# A minibinder for a UpxY family transcription antiterminator

The starting design is a 64-residue, three-helix minibinder. It rests mainly its second and third helices against the target, a UpxY family transcription antiterminator.

Target sequence: MNWYVIYTKPRWEKRVATQLEEMEIETYCPVVTEVRQWSDRKKKVVTPLFKSYVFVRRNEKTREEVFEVPGVIQYLFWLGKPAIVKEKEIETIKSWLNNDEIEIVSTDHLSPGDQVTIAEGDFKGQEAIIQKIGKKRMRLVLRSMGYVVNVRSSDVVE

Starting binder sequence: GVEELFEKYLEEYKRMMREGRSGYEEIESFLNRFQKELKEKYPEESENFGSFIMQMFLEFAEDQ

The two are predicted to dock like this:
């Protein structure tokens, strides 16, 4: 069983995910909820986090079943092979959404190039170098792995 | 380093989305170019391509 990425018709992401779930296919369509002013009232809008992408958990032998759902275009491929997403990458997205509490932790004393330790999440305890500082998240380069992650500013310590 | 490569492709992704070039063939071509250059320049990172792509998606979504 692997996580794959399917490309859907634009604006069909939630519809596709719902139908896949009705077929008992483990599916993940991350969404954000926005409040928009609509004429003279507020309206909640649930919007896919990633436009045109839905994640599905399949084994290699059953990957074709998703094409029964209208709006499924194709699996993403890289260099001729189906894209496989690691379980921890799915969990990172879920953590990002669940921890989307607004708070700006003051970063006035932190600068790109500073070394920090990740205090929470899947990379807890790892040392990293700050590459970029955003409002509520930082881009880090992990010293042990050398690749880039985004973490919440509150999830690192000096 | 690999950080500059990531930023290069993140900016290209943003440009593609602004220009409406978000069809399957455009995305597939973009991913193949990114993976090929990652594998050529930073082969020790090539197994992490999926992580780079998920990171790019998150950063793009955050900037919207």
């Amino acid at each position: 069983m692997n996580w794959y990425v399917i490309y859907t018709k634009p604006r069909w992401e939630k519809r596709v995910a719902t139908q896949l779930e009705e077929m008992e296919i483990e599916t993940y369509c991350p969404v954000v909820t926005e409040v928009r002013q609509w004429s003279d009232r507020k309206k909640k809008v649930v919007t896919p986090l990633f436009k045109s992408y839905v994640f599905v958990r399949r084994n290699e032998k059953t990957r074709e079943e998703v094409f029964e759902v209208p709006g499924v275009i194709q699996y993403l491929f890289w260099l001729g092979k189906p894209a496989i997403v690691k379980e921890k990458e799915i969990e990172t997205i879920k953590s990002w959404l669940n921890n989307d509490e607004i708070e700006i932790v003051s970063t006035d004393h932190l600068s790109p190039g500073d070394q920090v330790t990740i205090a929470e999440g899947d990379f807890k305890g790892q040392e990293a170098i700050i590459q970029k500082i955003g409002k509520k998240r930082m881009r880090l380069v992990l010293r042990s792995m050398g690749y880039v992650v985004n973490v919440r500013s509150s999830d690192v310590v000096e | 380093g690999v950080e500059e490569l990531f930023e290069k492709y993140l900016e290209e992704y943003k440009r593609m989305m602004r220009e409406g070039r978000s069809g399957y063939e455009e995305i597939e071509s973009f991913l193949n170019r990114f993976q090929k250059e990652l594998k050529e320049k930073y082969p020790e990172e090539s197994e992490n391509f999926g992580s780079f792509i998920m990171q790019m998606f998150l950063e793009f979504a955050e900037d919207q």

Binder helix 2 follows the target from Q74 to L79, helix 3 covers a hydrophobic surface including target F50, F55 and I93, and helix 1 reaches target R139. All structures and binding effects here are computed, not measured. Each variant mutates the template, meaning the best binder so far.

## 1. Q35E and S46L

Should the Q35E, S46L variant be considered a downgrade from the starting design?

No, it is a predicted upgrade and becomes the template. On helix 2, E35 gives up the glutamine's contact with target W78 and hydrogen-bonds to the backbone of target L79, replacing binder N32 there. In the binder's loop, L46 reaches L79, where serine had no steady partner. Either the new bond or the added hydrophobic cover could explain the gain.

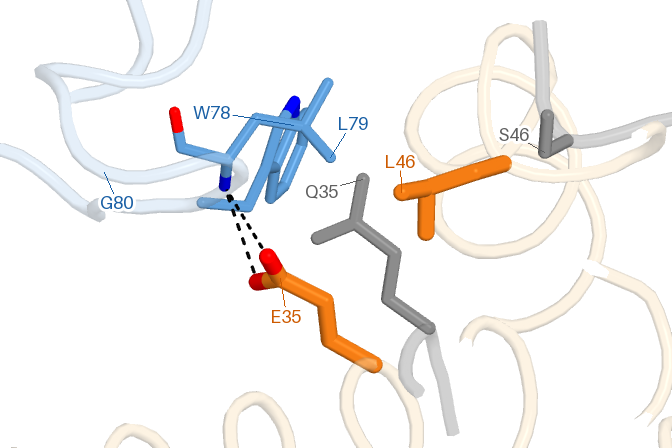
Q35E and S46L beside target W78 and L79, with old side chains gray, new ones orange and target residues blue. Here and below, any dashes link polar atoms that lie close in one sampled model; the text goes by what most predictions agree on, which may be fewer bonds.

## 2. E35Q and E62Q

Is it true that E35Q with E62Q would impair recognition of the target?

True, predicted recognition is severely impaired, and the template stays. Q35 keeps the bond to target L79 and regains W78, while binder L46 loses L79. On helix 3, Q62 touches target W96 as glutamate did, but binder D63 loses its salt bridge to target K132. Each mutation removes a negative charge, which may be the cost.

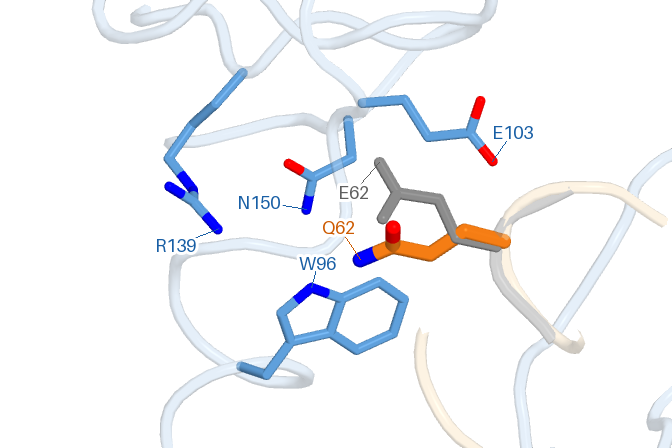
E62Q with target W96, R139 and N150.

## 3. M54I and F57M

Is the effect of M54I with F57M on affinity enhancing, neutral or detrimental?

Enhancing, by prediction, so both helix 3 mutations join the template. I54 keeps target F55 and trades W78, V85 and E89 for I93. M57 holds target F50 and Y53 but releases L76. A branched side chain and a flexible one may fit this hydrophobic surface better, though the contacts alone do not explain the gain.

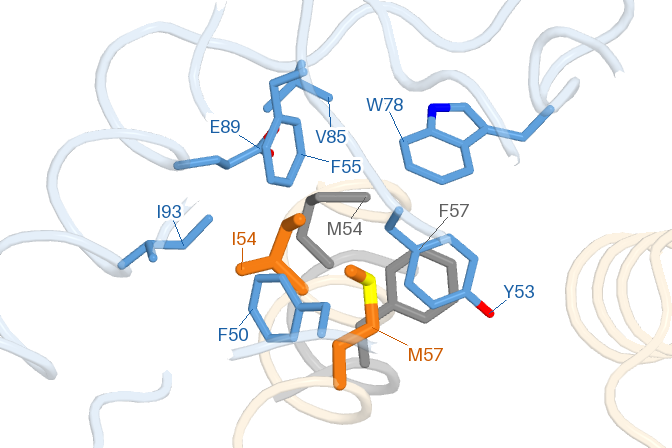
M54I and F57M among target F50, Y53, F55 and I93.

## 4. E35Q and E62L

Does E35Q with E62L count as a downgrade?

Yes, a large predicted downgrade, and neither is kept. Q35 still bonds to the backbone of target L79. E62 had touched target W96 and formed a salt bridge with R137; leucine instead lies against K132, R137 and M138. An uncharged side chain probably suits this basic patch poorly, although E35Q may share the blame.

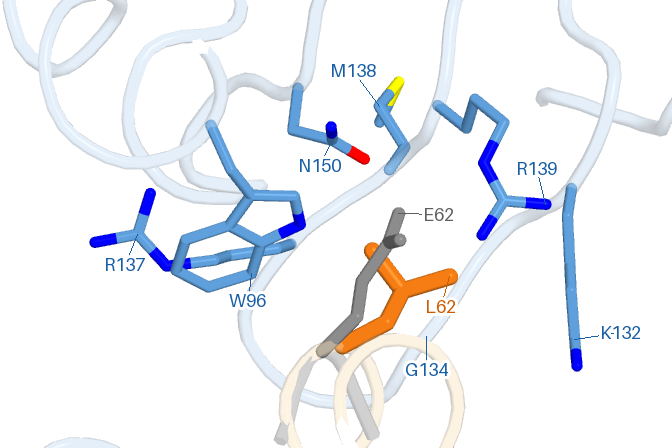
E62L near target W96, K132 and R137, with the old binder laid onto the new pose.

## 5. E3R and E59S

Would E3R with E59S impair recognition?

No, predicted recognition stays about steady, and the template is unchanged. On helix 1, R3 leaves target Q131 and approaches the like-charged R143. On helix 3, S59 loses the salt bridge to target R139. Both changes look unfavorable, so the result suggests that neither glutamate is essential.

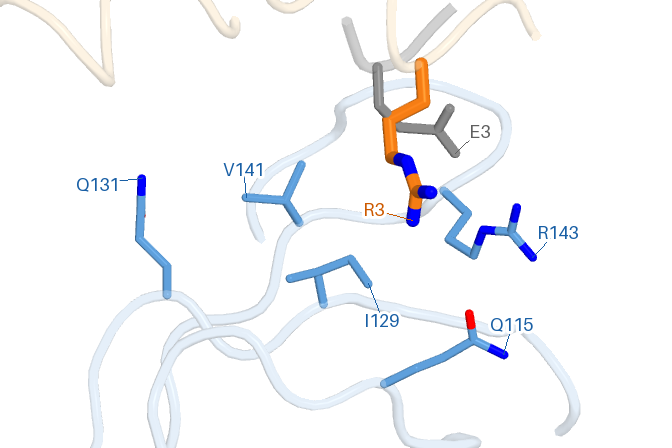
E3R near target Q131 and R143.

## 6. S22L and G50R

How should the effect of S22L with G50R on affinity be classified?

As strongly detrimental in the prediction, so both are dropped. Loop residue L22 preserves the backbone hydrogen bond to target Y7. On helix 3, G50 only grazed target W78 and E89, whereas arginine bonds to the backbone of I84. Meanwhile binder Y24 loses target Y75 and L76, suggesting that the added bulk disturbs the fit elsewhere.

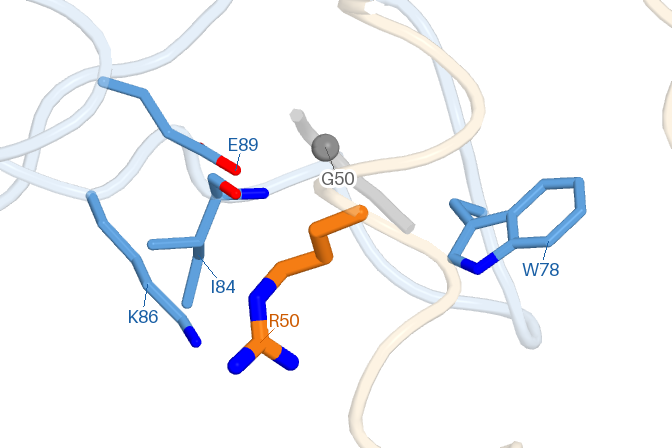
G50R among target W78, I84 and E89.

## 7. Y13E and S51F

Is the Y13E, S51F variant a step down from the template?

Yes, a steep predicted step down, and it is set aside. On helix 1, E13 loses the tyrosine's hydrogen bond to target Y53. On helix 3, F51 keeps the backbone bond to target E89 but lacks serine's side-chain bond, leaning on Y147 and V149 instead. The binder shifts on the target, and either missing hydroxyl may have helped position it.

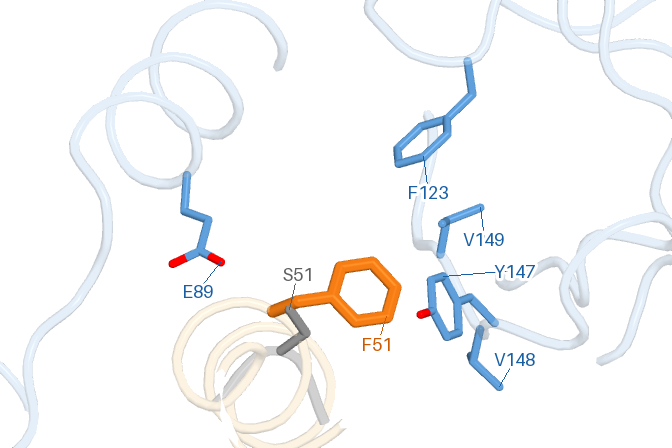
S51F with target E89, Y147 and V149.

## 8. L10D and E59S

L10D with E59S would weaken recognition. True?

Not true; modelled recognition is about level, and the template stands. Helix 1 residue L10 only brushed target R139, and aspartate finds no lasting partner. S59 again gives up its salt bridge, but binder E62 now pairs with R139, possibly compensating.

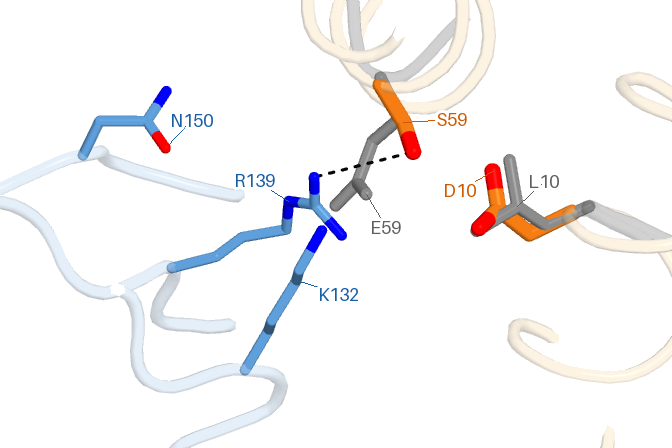
E59S and L10D near target K132, R139 and N150.

## 9. G23Y and Y24N

Do G23Y and Y24N enhance affinity, leave it alone or reduce it?

They sharply reduce predicted affinity and are not kept. At the start of helix 2, Y24 lay across target Y7, Q74, Y75 and L76 and bonded to the Y75 backbone. The smaller asparagine reaches only Q74. Loop residue Y23 settles against target Y7, but binder S22 loses its bond there. Losing the broad aromatic contact at position 24 is a plausible cause.

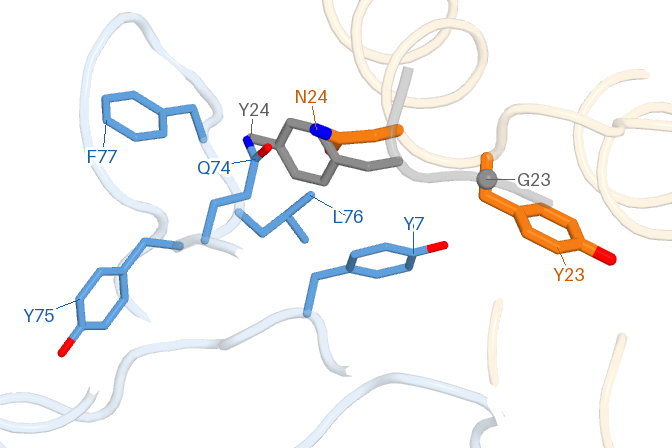
Y24N and G23Y beside target Y7, Q74, Y75 and L76.

## 10. Y24P and M57F

Should Y24P with M57F be considered a downgrade?

Yes, a predicted downgrade, leaving the template in place. P24 touches target Y7 and Q74 but loses Y75, L76 and the hydrogen bond. F57 meets target F50 and Y53 just as methionine does. The contacts point toward position 24, though the mutations are not tested separately.

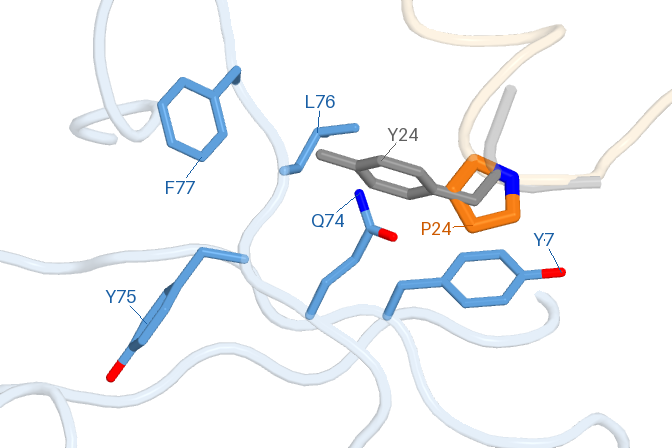
Y24P with target Y7, Q74 and Y75.

## 11. F49A and E62D

Is it true that recognition would suffer from F49A with E62D?

True, it is predicted to suffer greatly, and both helix 3 mutations are discarded. A49 loses the contact that phenylalanine made with target W78. The shorter D62 retains target W96 and the R137 salt bridge and adds K136. Uncovering the large W78 ring therefore seems the likelier cost.

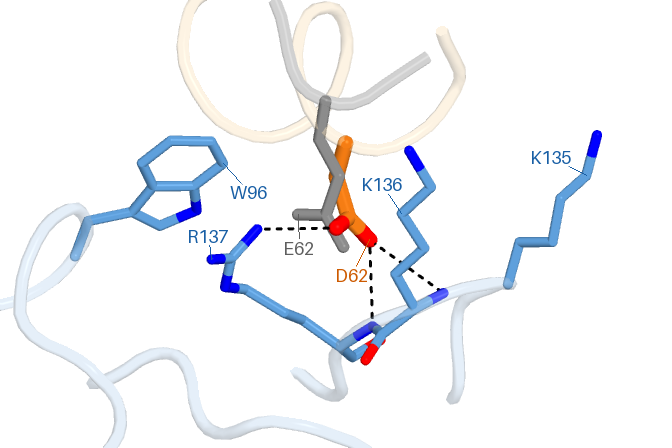
E62D beside target W96, K136 and R137.

## 12. E47D and S51V

Is E47D with S51V enhancing, neutral or detrimental for affinity?

Highly detrimental, as computed, so the template holds. Loop residue D47 keeps its backbone bond to target K86 and adds a salt bridge. V51, however, loses serine's hydrogen bonding to target E89 and touches V148 instead. As with S51F, the result suggests that this carboxylate favors a small hydroxyl-bearing partner.

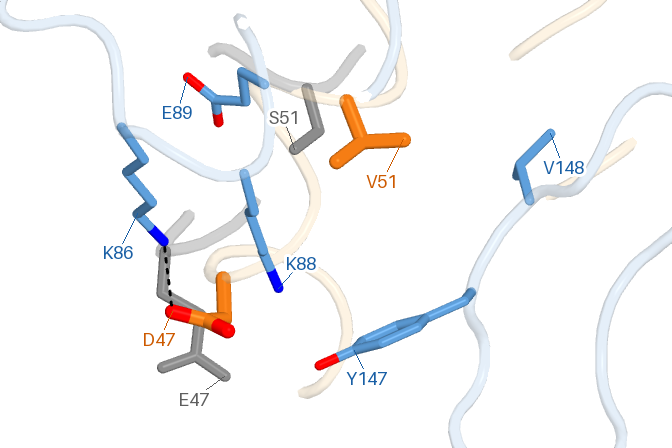
S51V and E47D near target K86, E89 and V148.

## 13. G23D and Y24R

Would G23D with Y24R be a step backward?

Yes, a predicted step backward, and neither carries forward. D23 skims target Y7 much as glycine did. R24 reaches target Y7 and Q74 and makes a backbone bond to Y7, but loses Y75 and L76. Arginine's length apparently cannot replace tyrosine's ring and hydroxyl.

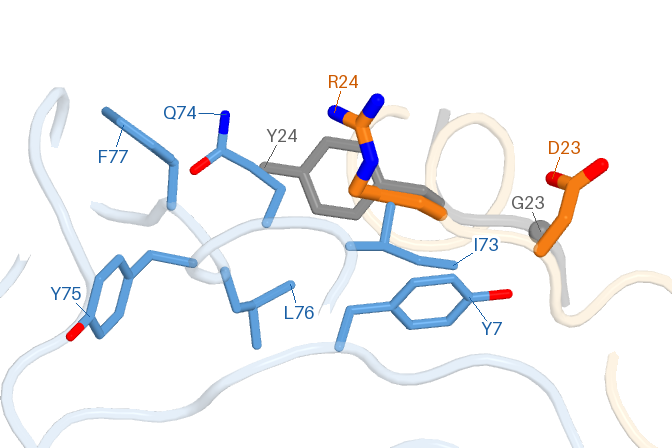
Y24R and G23D with target Y7, Q74, Y75 and L76.

## 14. S22D and E28Q

S22D with E28Q would impair recognition. Is that so?

No, predicted recognition improves, and this variant becomes the template. D22 keeps the backbone bond to target Y7 and adds a salt bridge to target K51. On helix 2, where E28 had no steady partner, Q28 rests against target F77 and bonds to its backbone. An amide can donate a hydrogen bond where a carboxylate cannot, so either mutation may contribute.

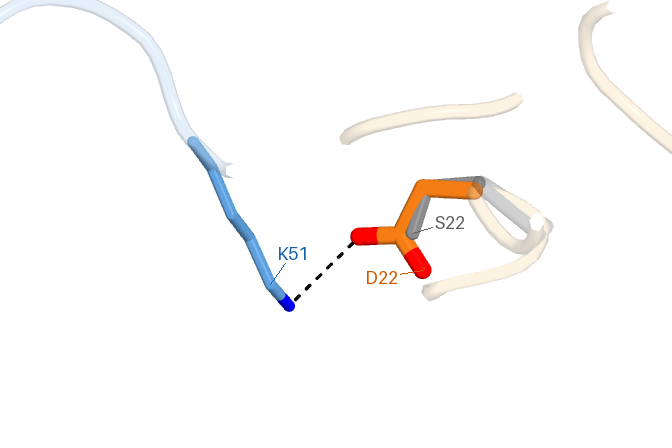
S22D beside target K51.

## 15. D22Y and Y24I

Which way, if any, do D22Y and Y24I move affinity?

They lower predicted affinity, so the template remains. Y22 retains the bond to target Y7 and touches K51, but the salt bridge is gone. I24 keeps only target Y7 and Q74, losing I73, Y75 and L76. Both mutations remove a polar interaction, and nonpolar contact seems an inadequate substitute.

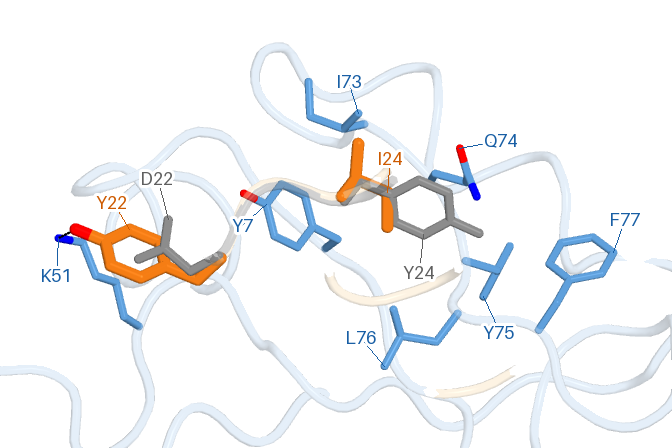
Y24I and D22Y among target Y7, K51, Q74 and Y75.

## 16. E35D and L38A

Is the E35D, L38A variant a downgrade?

Yes, a major predicted downgrade, and it is dropped. D35 keeps glutamate's contacts with target W78 and L79, while A38, also on helix 2, loses leucine's contact with W78. The binder changes position, and its E7 loses the salt bridge to target R139. Shorter side chains may force helix 2 to sit differently.

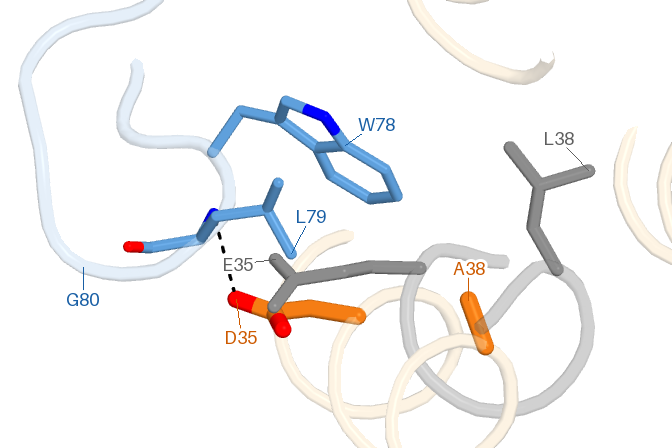
E35D and L38A beside target W78 and L79.

## 17. Y13F and E35Q

Would recognition be impaired by Y13F with E35Q?

Yes, modelled recognition is impaired, and neither is adopted. Without a hydroxyl, F13 cannot hydrogen-bond to target Y53. Q35 keeps its bond to target L79 but loses W78, as does binder F34. Every variant restoring Q35 fares worse, which hints at a preference for glutamate, though another mutation always accompanies it.

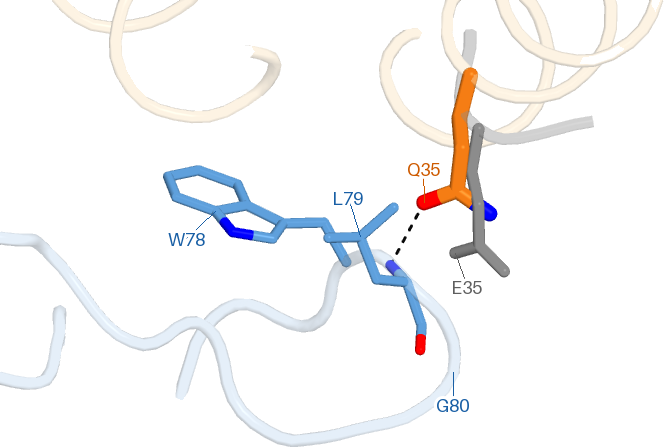
E35Q with target W78, L79 and G80.

## 18. K39H and M57Y

Are K39H and M57Y together enhancing, neutral or detrimental?

Detrimental to predicted affinity, so the template is retained. Position 39 on helix 2 has no steady target contact either way. Y57 keeps target F50 and Y53 and hydrogen-bonds to Y53, while binder Y13 loses its own bond to that residue. The bulkier ring may displace an existing partner.

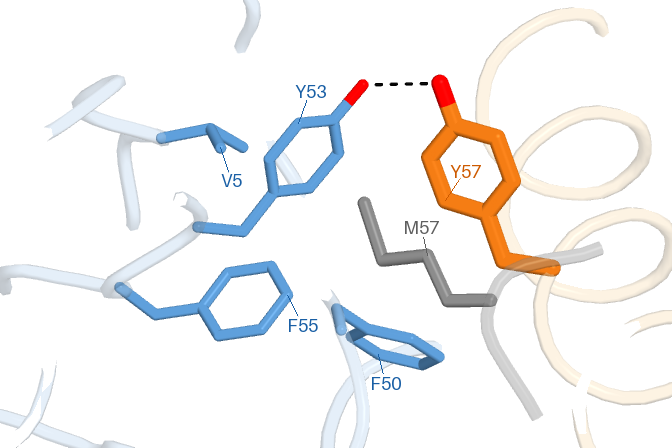
M57Y among target F50, Y53 and F55.

## Which design ranks highest?

Variant 14 does, combining S22D, E28Q, Q35E, S46L, M54I and F57M. It is predicted to bind far better than the start, with a confidently modelled interface.

Final binder sequence: GVEELFEKYLEEYKRMMREGRDGYEEIQSFLNRFEKELKEKYPEELENFGSFIIQMMLEFAEDQ

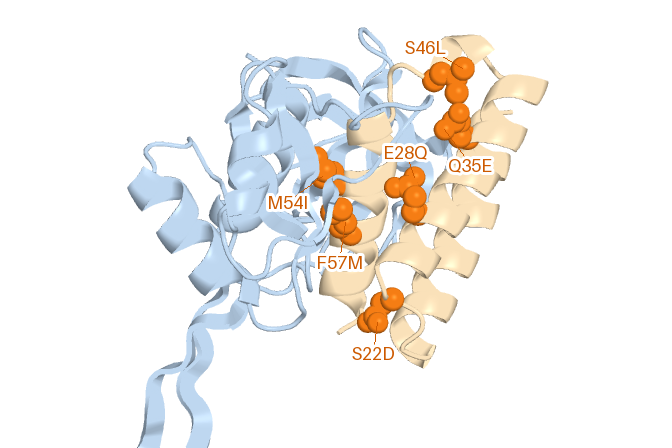
The whole final complex, with the target pale blue, the binder pale orange and side chains that differ from the start as orange spheres.

## What does this target want from a binder?

The predictions favor hydrophobic cover for target W78, supplied by binder L31, F34, L38, L46 and F49. They also favor nonaromatic hydrophobic side chains, isoleucine at binder position 54 and methionine at 57, against the surface formed by target F50, Y53, F55 and I93.

Around this core, they favor tyrosine at binder position 24 for target Y7 and I73 to L76, serine at 51 for target E89, and tyrosine at 13 for target Y53. Binder Q28 and E35 suit the target backbone at F77 and L79, while acidic side chains at binder positions 22 and 62 suit target K51 and R137.

Binder positions 3, 10 and 59 appear tolerant. The predictions argue against replacing binder Y24 or S51, shrinking L38 or F49, adding bulk at G50, or neutralizing E35 and E62. Because the mutations come in pairs, each single-position preference remains an inference.